# Binder interface review: CHCHD7 from Ciona intestinalis

A lone tryptophan marks the binding site on the target, coiled-coil-helix-coiled-coil-helix domain-containing protein 7 from Ciona intestinalis. It lies on a helical surface flanked by loops. Every structure and binding effect described here is predicted by computation, and none is measured.

Target sequence: MAGKKTTNYFNRDVNPCVEEQKESIACLEGNNYKKDKCNIPFANYQECVGFWKNVSRKRNQQGIQPAIPTLSEQEQIKRFLGDKLPYIALSDS

Starting binder, 91 residues: MSLPEKILLKLHTFLEDIGVDKEEVEKYIETIEKKIEIIEKIAEEVEKEGGHHHHHPDDEIILMILMKIIKILEMIEVFLEFYLIQLLMND

The binder's helix 3 runs from target Y33, K34 and K35, across L28, F42 and Y45, to V49 and W52. Its helix 1 meets the target's N-terminal loop around Y9 and F10. All mutations are in the binder, and each trial modifies the incumbent, the best design so far.

## The N-terminal loop and helix 3

Trial 1 is T13N+N90H. Binder T13 grazes target T6 and T7, and N90, at the end of helix 3, hydrogen-bonds to target Y9. The predicted hold on the target is tighter, and this becomes the incumbent. H90 rests against target V14 and hydrogen-bonds to its backbone, while N13 remains peripheral. Binder Q86 gains hydrogen bonds to target N15 and Y45. Better polar anchoring may explain the gain, though neither mutation is isolated.

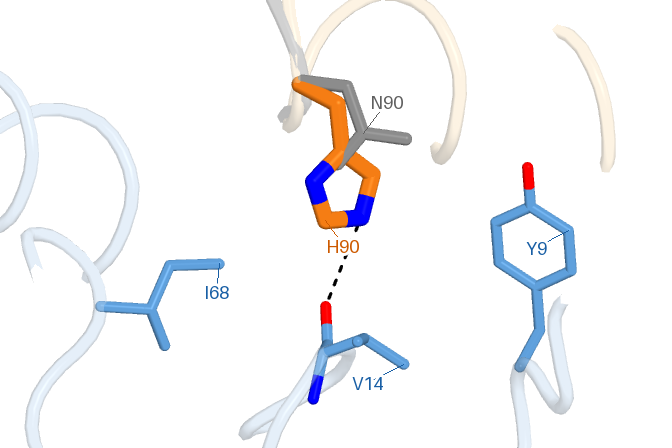
N90H with target Y9, V14 and I68, showing the old side chain in gray, the new one in orange and target residues in blue. Throughout, dashed lines are the polar contacts of just the one model drawn; some don't hold up in repeat predictions, and the text doesn't count them.

Trial 2 is E5Y+L8F+Q86M. In helix 1, E5 touches target F10, K22 and I25, and L8 brushes F10, Q21 and I25. Q86 lies against target Y9 and makes its new hydrogen bonds. The variant is predicted to perform far worse than the incumbent, and no reliable complex emerges. Methionine cannot replace Q86's hydrogen bonds, and the added rings may crowd helix 1.

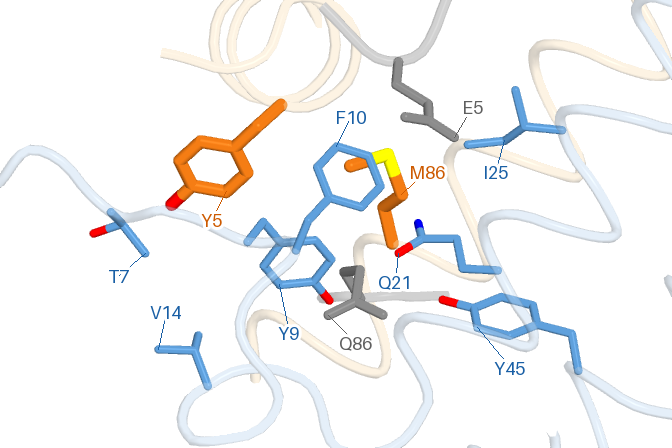
Q86M and E5Y with target Y9, F10, I25 and Y45.

Trial 3 is V78I, where the helix 3 valine sits against target L28 and K35. The mutation seems to do nothing to predicted binding and is not kept. Isoleucine also reaches target Y33, but binder E74 loses its packing against K34, so the changes may offset each other.

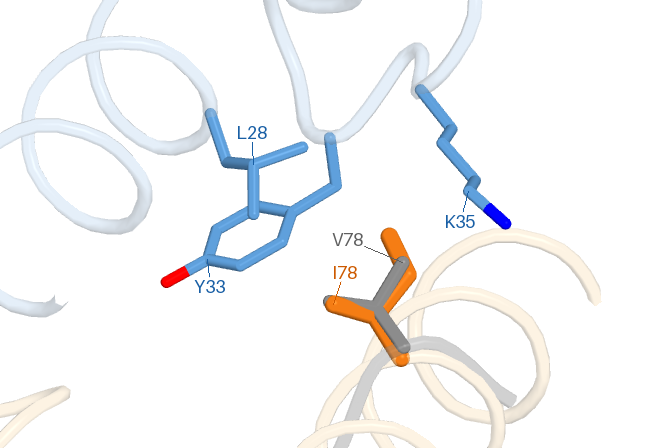
V78I with target L28, Y33 and K35.

## The helical face and its margins

Trial 4 is E5A+N13P+F82L. E5 meets target F10, K22 and I25, and N13 skims T6 and T7. F82, in helix 3, nestles among target Q21, S24, I25, L28, F42 and Y45. Given these mutations, the binder is expected to bind far worse. Its placement becomes uncertain: leucine may underfill the pocket, and proline may disrupt helix 1.

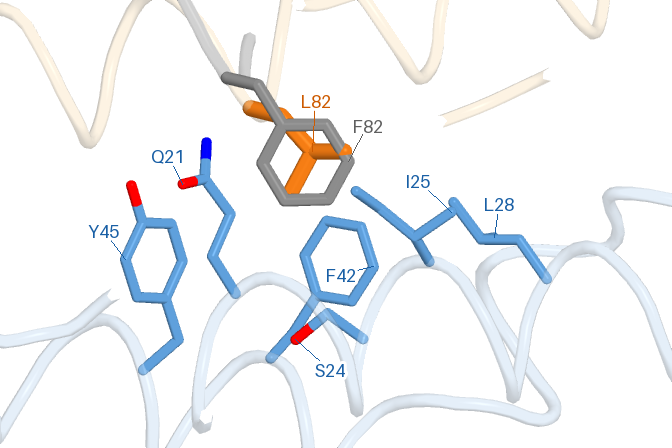
F82L with target Q21, S24, I25, L28, F42 and Y45.

Trial 5 is E16F+Q86H+H90M. E16, in helix 1, forms a salt bridge with target K5 and hydrogen-bonds to T7 and Y9. Q86 bonds to target N15 and Y45, and H90 to the V14 backbone. Predicted affinity sinks far below the incumbent's. H86 leans on target Y9, which F16 and M90 only graze, and binder M89 loses W52, K53 and I68. Stripping away those polar links probably loosens the interface.

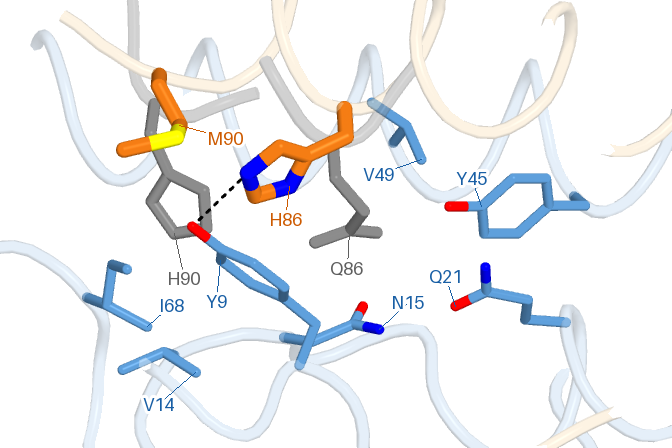
Q86H and H90M with target Y9, V14, N15 and Y45.

Trial 6 is E16K+F79T. E16 holds target K5, T7 and Y9, while F79, in helix 3, rests on target Y33. The modelled hold is far looser, with no dependable binding position. Lysine could repel target K5, and threonine gives up an aromatic contact. Either may be responsible.

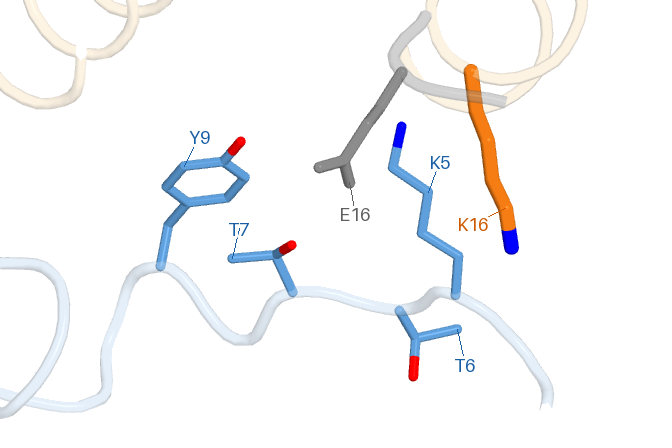
E16K, laid onto the earlier design's pose, with target K5, T6, T7 and Y9.

Trial 7 is L8F+E81W. L8 lightly contacts target F10, Q21 and I25, and E81, in helix 3, forms a salt bridge with target K35. The variant is predicted to perform worse than the incumbent. F8 finds no stable partner. W81 reaches target F42, but binder I85 loses that contact, suggesting that the ring displaces existing packing as well as costing a charge pair.

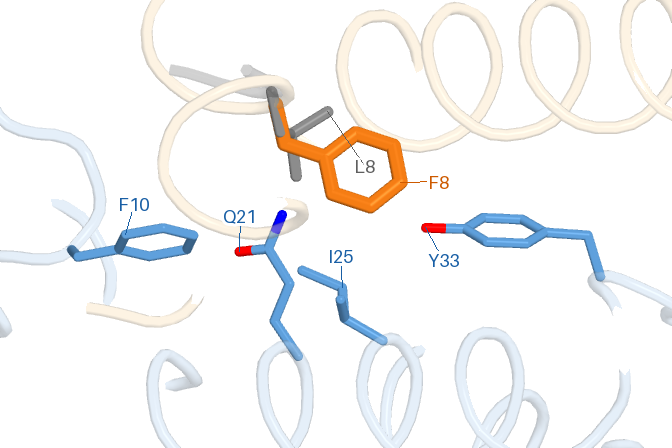
L8F with target F10, Q21, I25 and Y33.

## The W52 pocket and the Y33 loop

Trial 8 is M89V. Near the end of helix 3, M89 reaches target P16, V49, W52, K53 and I68. The mutation seems to hurt predicted binding badly, leaving no trustworthy complex. Valine is probably too short for this pocket, and its branching next to the backbone suits a helix less well.

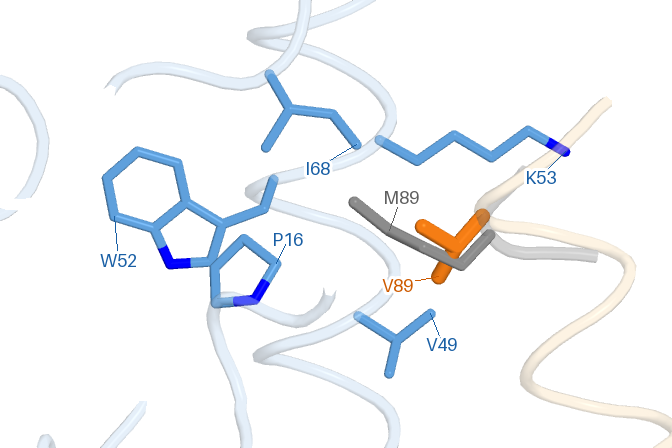
M89V with target P16, V49, W52, K53 and I68.

Trial 9 is E74R, where the helix 3 glutamate forms a salt bridge with target K34. With this mutation the binder is predicted to bind better, and it becomes the incumbent. R74 lies along target Y33 and K34 despite the nearby like charge. Binder K71 also gains Y33, and L8 and L9 gain contacts with target F10 and Y9, respectively. Packing a long side chain against the tyrosine may be worth more than the salt bridge.

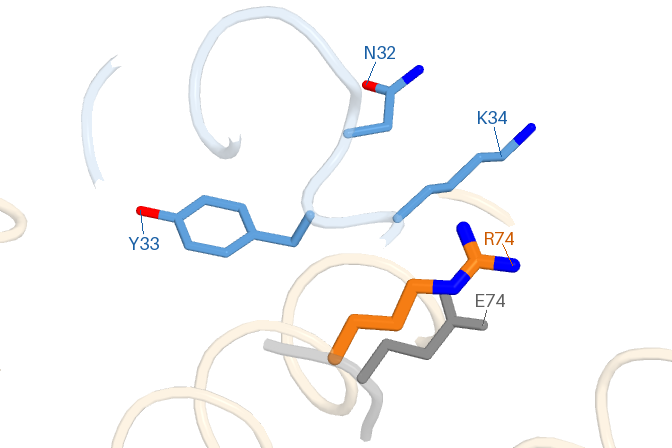
E74R with target N32, Y33 and K34.

Trial 10 is N13Q+M75Y+Q86Y. N13 now touches target T6 and hydrogen-bonds to the T7 backbone. M75, in helix 3, contacts target Y33, and Q86 bonds to Y45. Predicted affinity falls far below the incumbent's, and the binder cannot be placed reliably. All three replacements are larger, so crowding is plausible but unconfirmed.

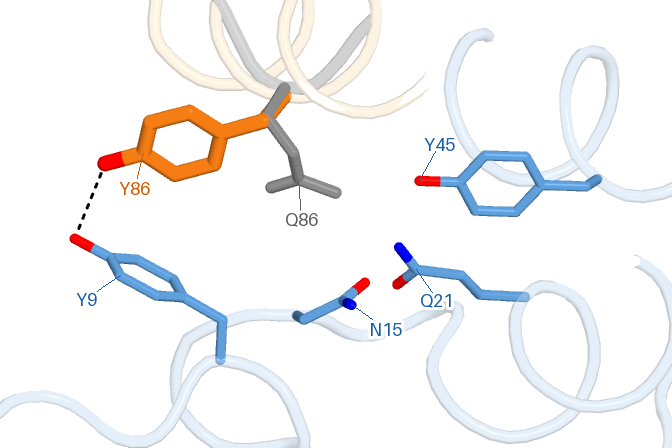
Q86Y with target Y9, N15, Q21 and Y45.

Trial 11 is R74I, replacing the arginine beside target Y33 and K34. The predicted hold is far looser, with no convincing docked structure. Removing the like charge is evidently not enough. Both glutamate and arginine support a complex, so this position may need a flexible, polar-tipped side chain.

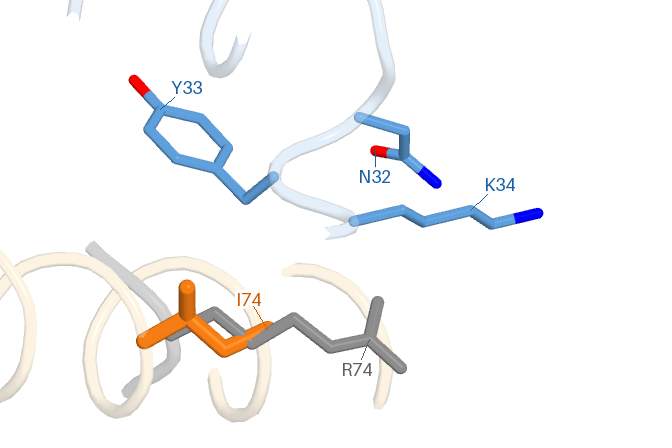
R74I with target N32, Y33 and K34.

Trial 12 is K71V+M89Y. K71 contacts target N32 and Y33, and M89 fills the W52 pocket at the other end of helix 3. The variant is predicted to perform far worse than the incumbent. The binder shifts, leaving V71 brushing target I25, L28 and Y33, and Y89 brushing N60 and Q65. Tyrosine may be too bulky for the pocket, though K71V could contribute.

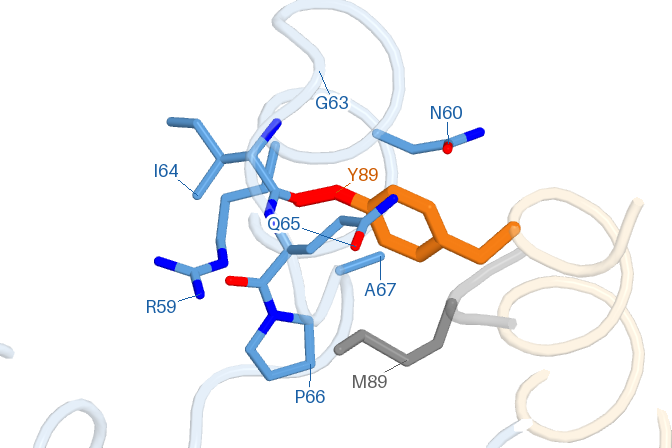
M89Y, with the old binder laid onto the new pose, near target R59, N60 and Q65.

Trial 13 is L9N+D17N+M89L. In helix 1, L9 touches target N8, Y9 and F10, and D17 forms a salt bridge with target K4. M89 occupies the W52 pocket. The combination seems to help predicted binding and becomes the incumbent. N9 hydrogen-bonds to the backbone of target T7 and Y9, and N17 to that of K5. L89 keeps target P16, V49 and W52. Asparagine's amide plausibly suits the loop's exposed backbone, but the credit cannot be divided.

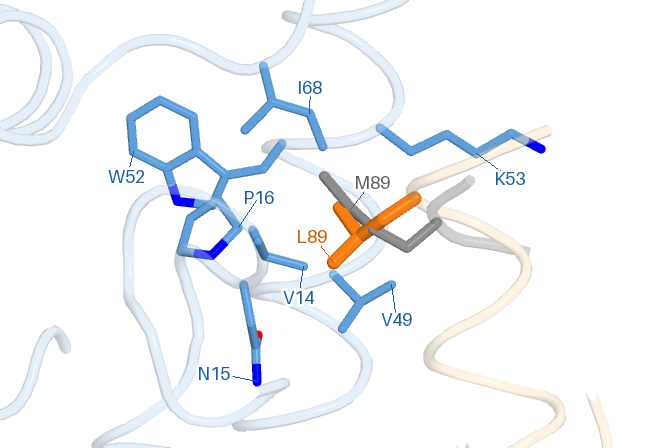
M89L with target P16, V49, W52, K53 and I68.

## The helix 3 face and the Y9–F10 edge

Trial 14 is R74Y+M75I+I85L. R74 and M75 both meet target Y33, with R74 also touching K34. I85 sits against target F42, Y45, Q46 and V49. Given these mutations, the binder is expected to bind worse. Each replacement keeps its partners, yet binder L88 loses target V49, and L89 loses P16 and V49. The end of helix 3 may be seated less well.

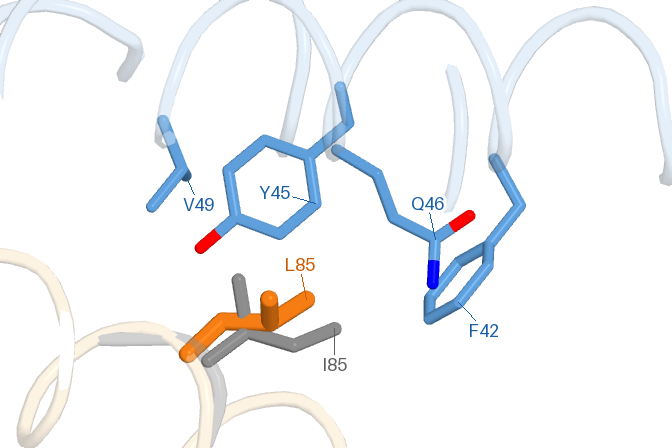
I85L with target F42, Y45, Q46 and V49.

Trial 15 is H12A+E16D. In helix 1, H12 leans on target Y9 and E16 hydrogen-bonds to it. Predicted affinity stays about level, and the incumbent stands. A12 and D16 preserve both interactions, suggesting that shorter side chains suffice here.

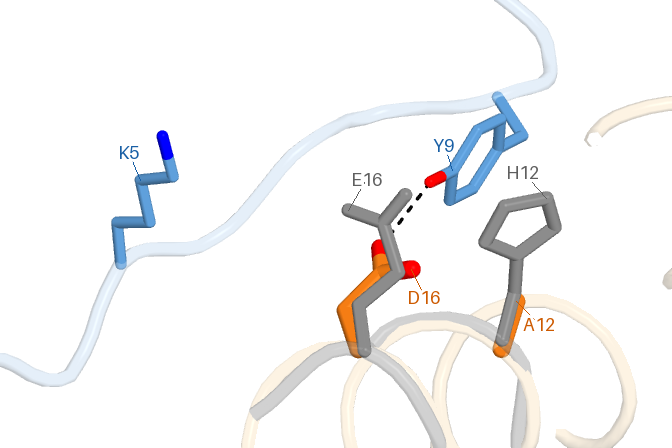
H12A and E16D with target K5 and Y9.

Trial 16 is R74K+F82Y. R74 flanks target Y33 and K34, and F82 fills the pocket between I25, L28, F42 and Y45. The modelled hold is neither tighter nor looser, and the pair is not kept. K74 retains only target Y33. Y82 keeps the pocket contacts and hydrogen-bonds to target S24 and the I25 backbone. Binder Q86 loses its bond to Y45, so gains and losses may cancel.

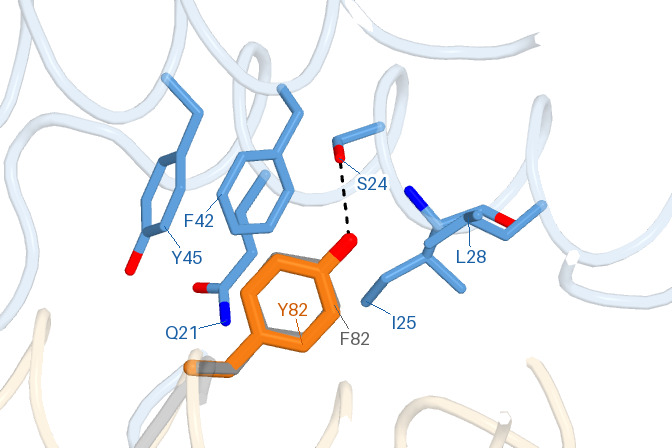
F82Y with target Q21, S24, I25, L28, F42 and Y45.

Trial 17 is I85L alone, at the position facing target F42, Y45, Q46 and V49. The variant is predicted to perform on par with the incumbent, which stays. Leucine keeps all but F42. This tolerance suggests that trial 14's decline involves R74Y or M75I, alone or in combination with other mutations.

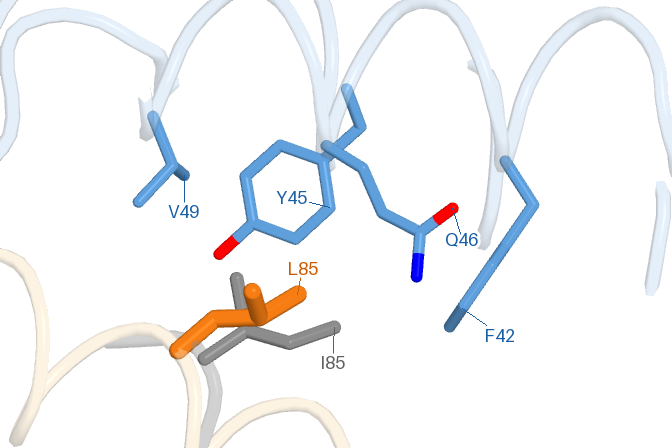
I85L with target F42, Y45, Q46 and V49.

Trial 18 is M1I+E5D. M1, at the binder's N-terminus, touches target F10, and E5 touches F10 and K22. The pair seems to hurt predicted binding. Both replacements keep F10, but D5 no longer reaches K22. That small loss does not clearly explain the result.

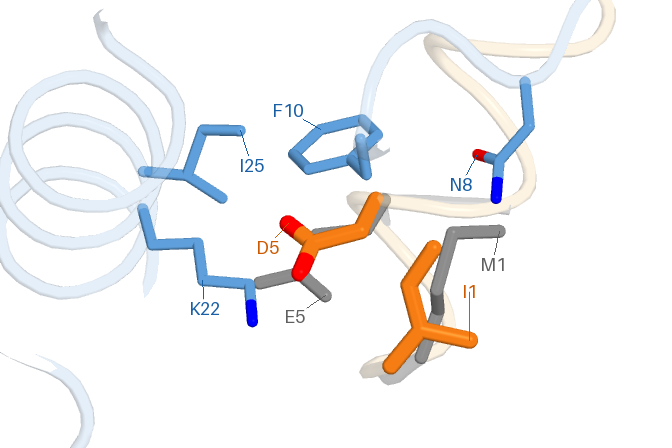
E5D and M1I with target N8, F10, K22 and I25.

Trial 19 is H12R+E81M+F82T. H12 contacts target Y9, E81 pairs with target K35, and F82 occupies the central pocket. With these mutations the binder is predicted to bind far worse, and no reliable arrangement is found. Threonine probably leaves the pocket largely empty, while methionine forfeits the salt bridge.

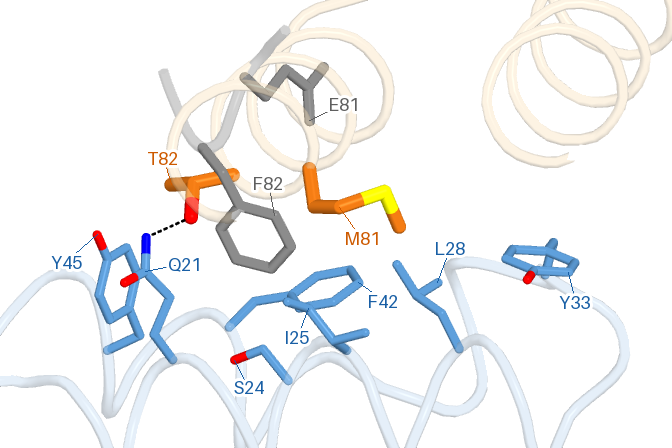
F82T and E81M with target I25, L28, Y33, F42 and Y45.

## The whole interface

The best design comes from trial 13 and carries L9N+T13N+D17N+E74R+M89L+N90H. It is predicted to bind far better than the start, with a confidently modelled interface.

Final binder: MSLPEKILNKLHNFLENIGVDKEEVEKYIETIEKKIEIIEKIAEEVEKEGGHHHHHPDDEIILMILMKIIKILRMIEVFLEFYLIQLLLHD

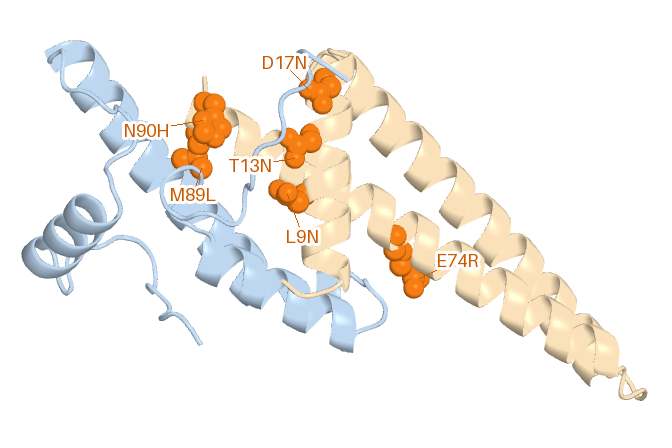
The final complex, with the target in pale blue, the binder in pale orange and side chains that differ from the start as orange spheres.

The predictions favor a hydrophobic spine on helix 3. Binder position 82 is best kept aromatic, phenylalanine or tyrosine, since smaller replacements appear only in much poorer combinations. Position 85 accepts isoleucine or leucine, and 78 accepts valine or isoleucine. Position 89 suits leucine or methionine against target W52. Avoid valine there, and treat tyrosine as risky.

Beside target Y33, the predictions favor arginine at binder position 74 over glutamate and strongly disfavor isoleucine. Lysine appears tolerable alongside F82Y. Keeping K71, M75, F79 and the E81 salt bridge to target K35 is prudent, although each is changed only in combinations.

Along the target's N-terminal loop, the favored designs offer hydrogen-bonding side chains: asparagines at binder positions 9, 13 and 17, an acid at 16, glutamine at 86 and histidine at 90. Combinations that replace Q86, or put lysine or phenylalanine at 16, are all predicted to bind far worse.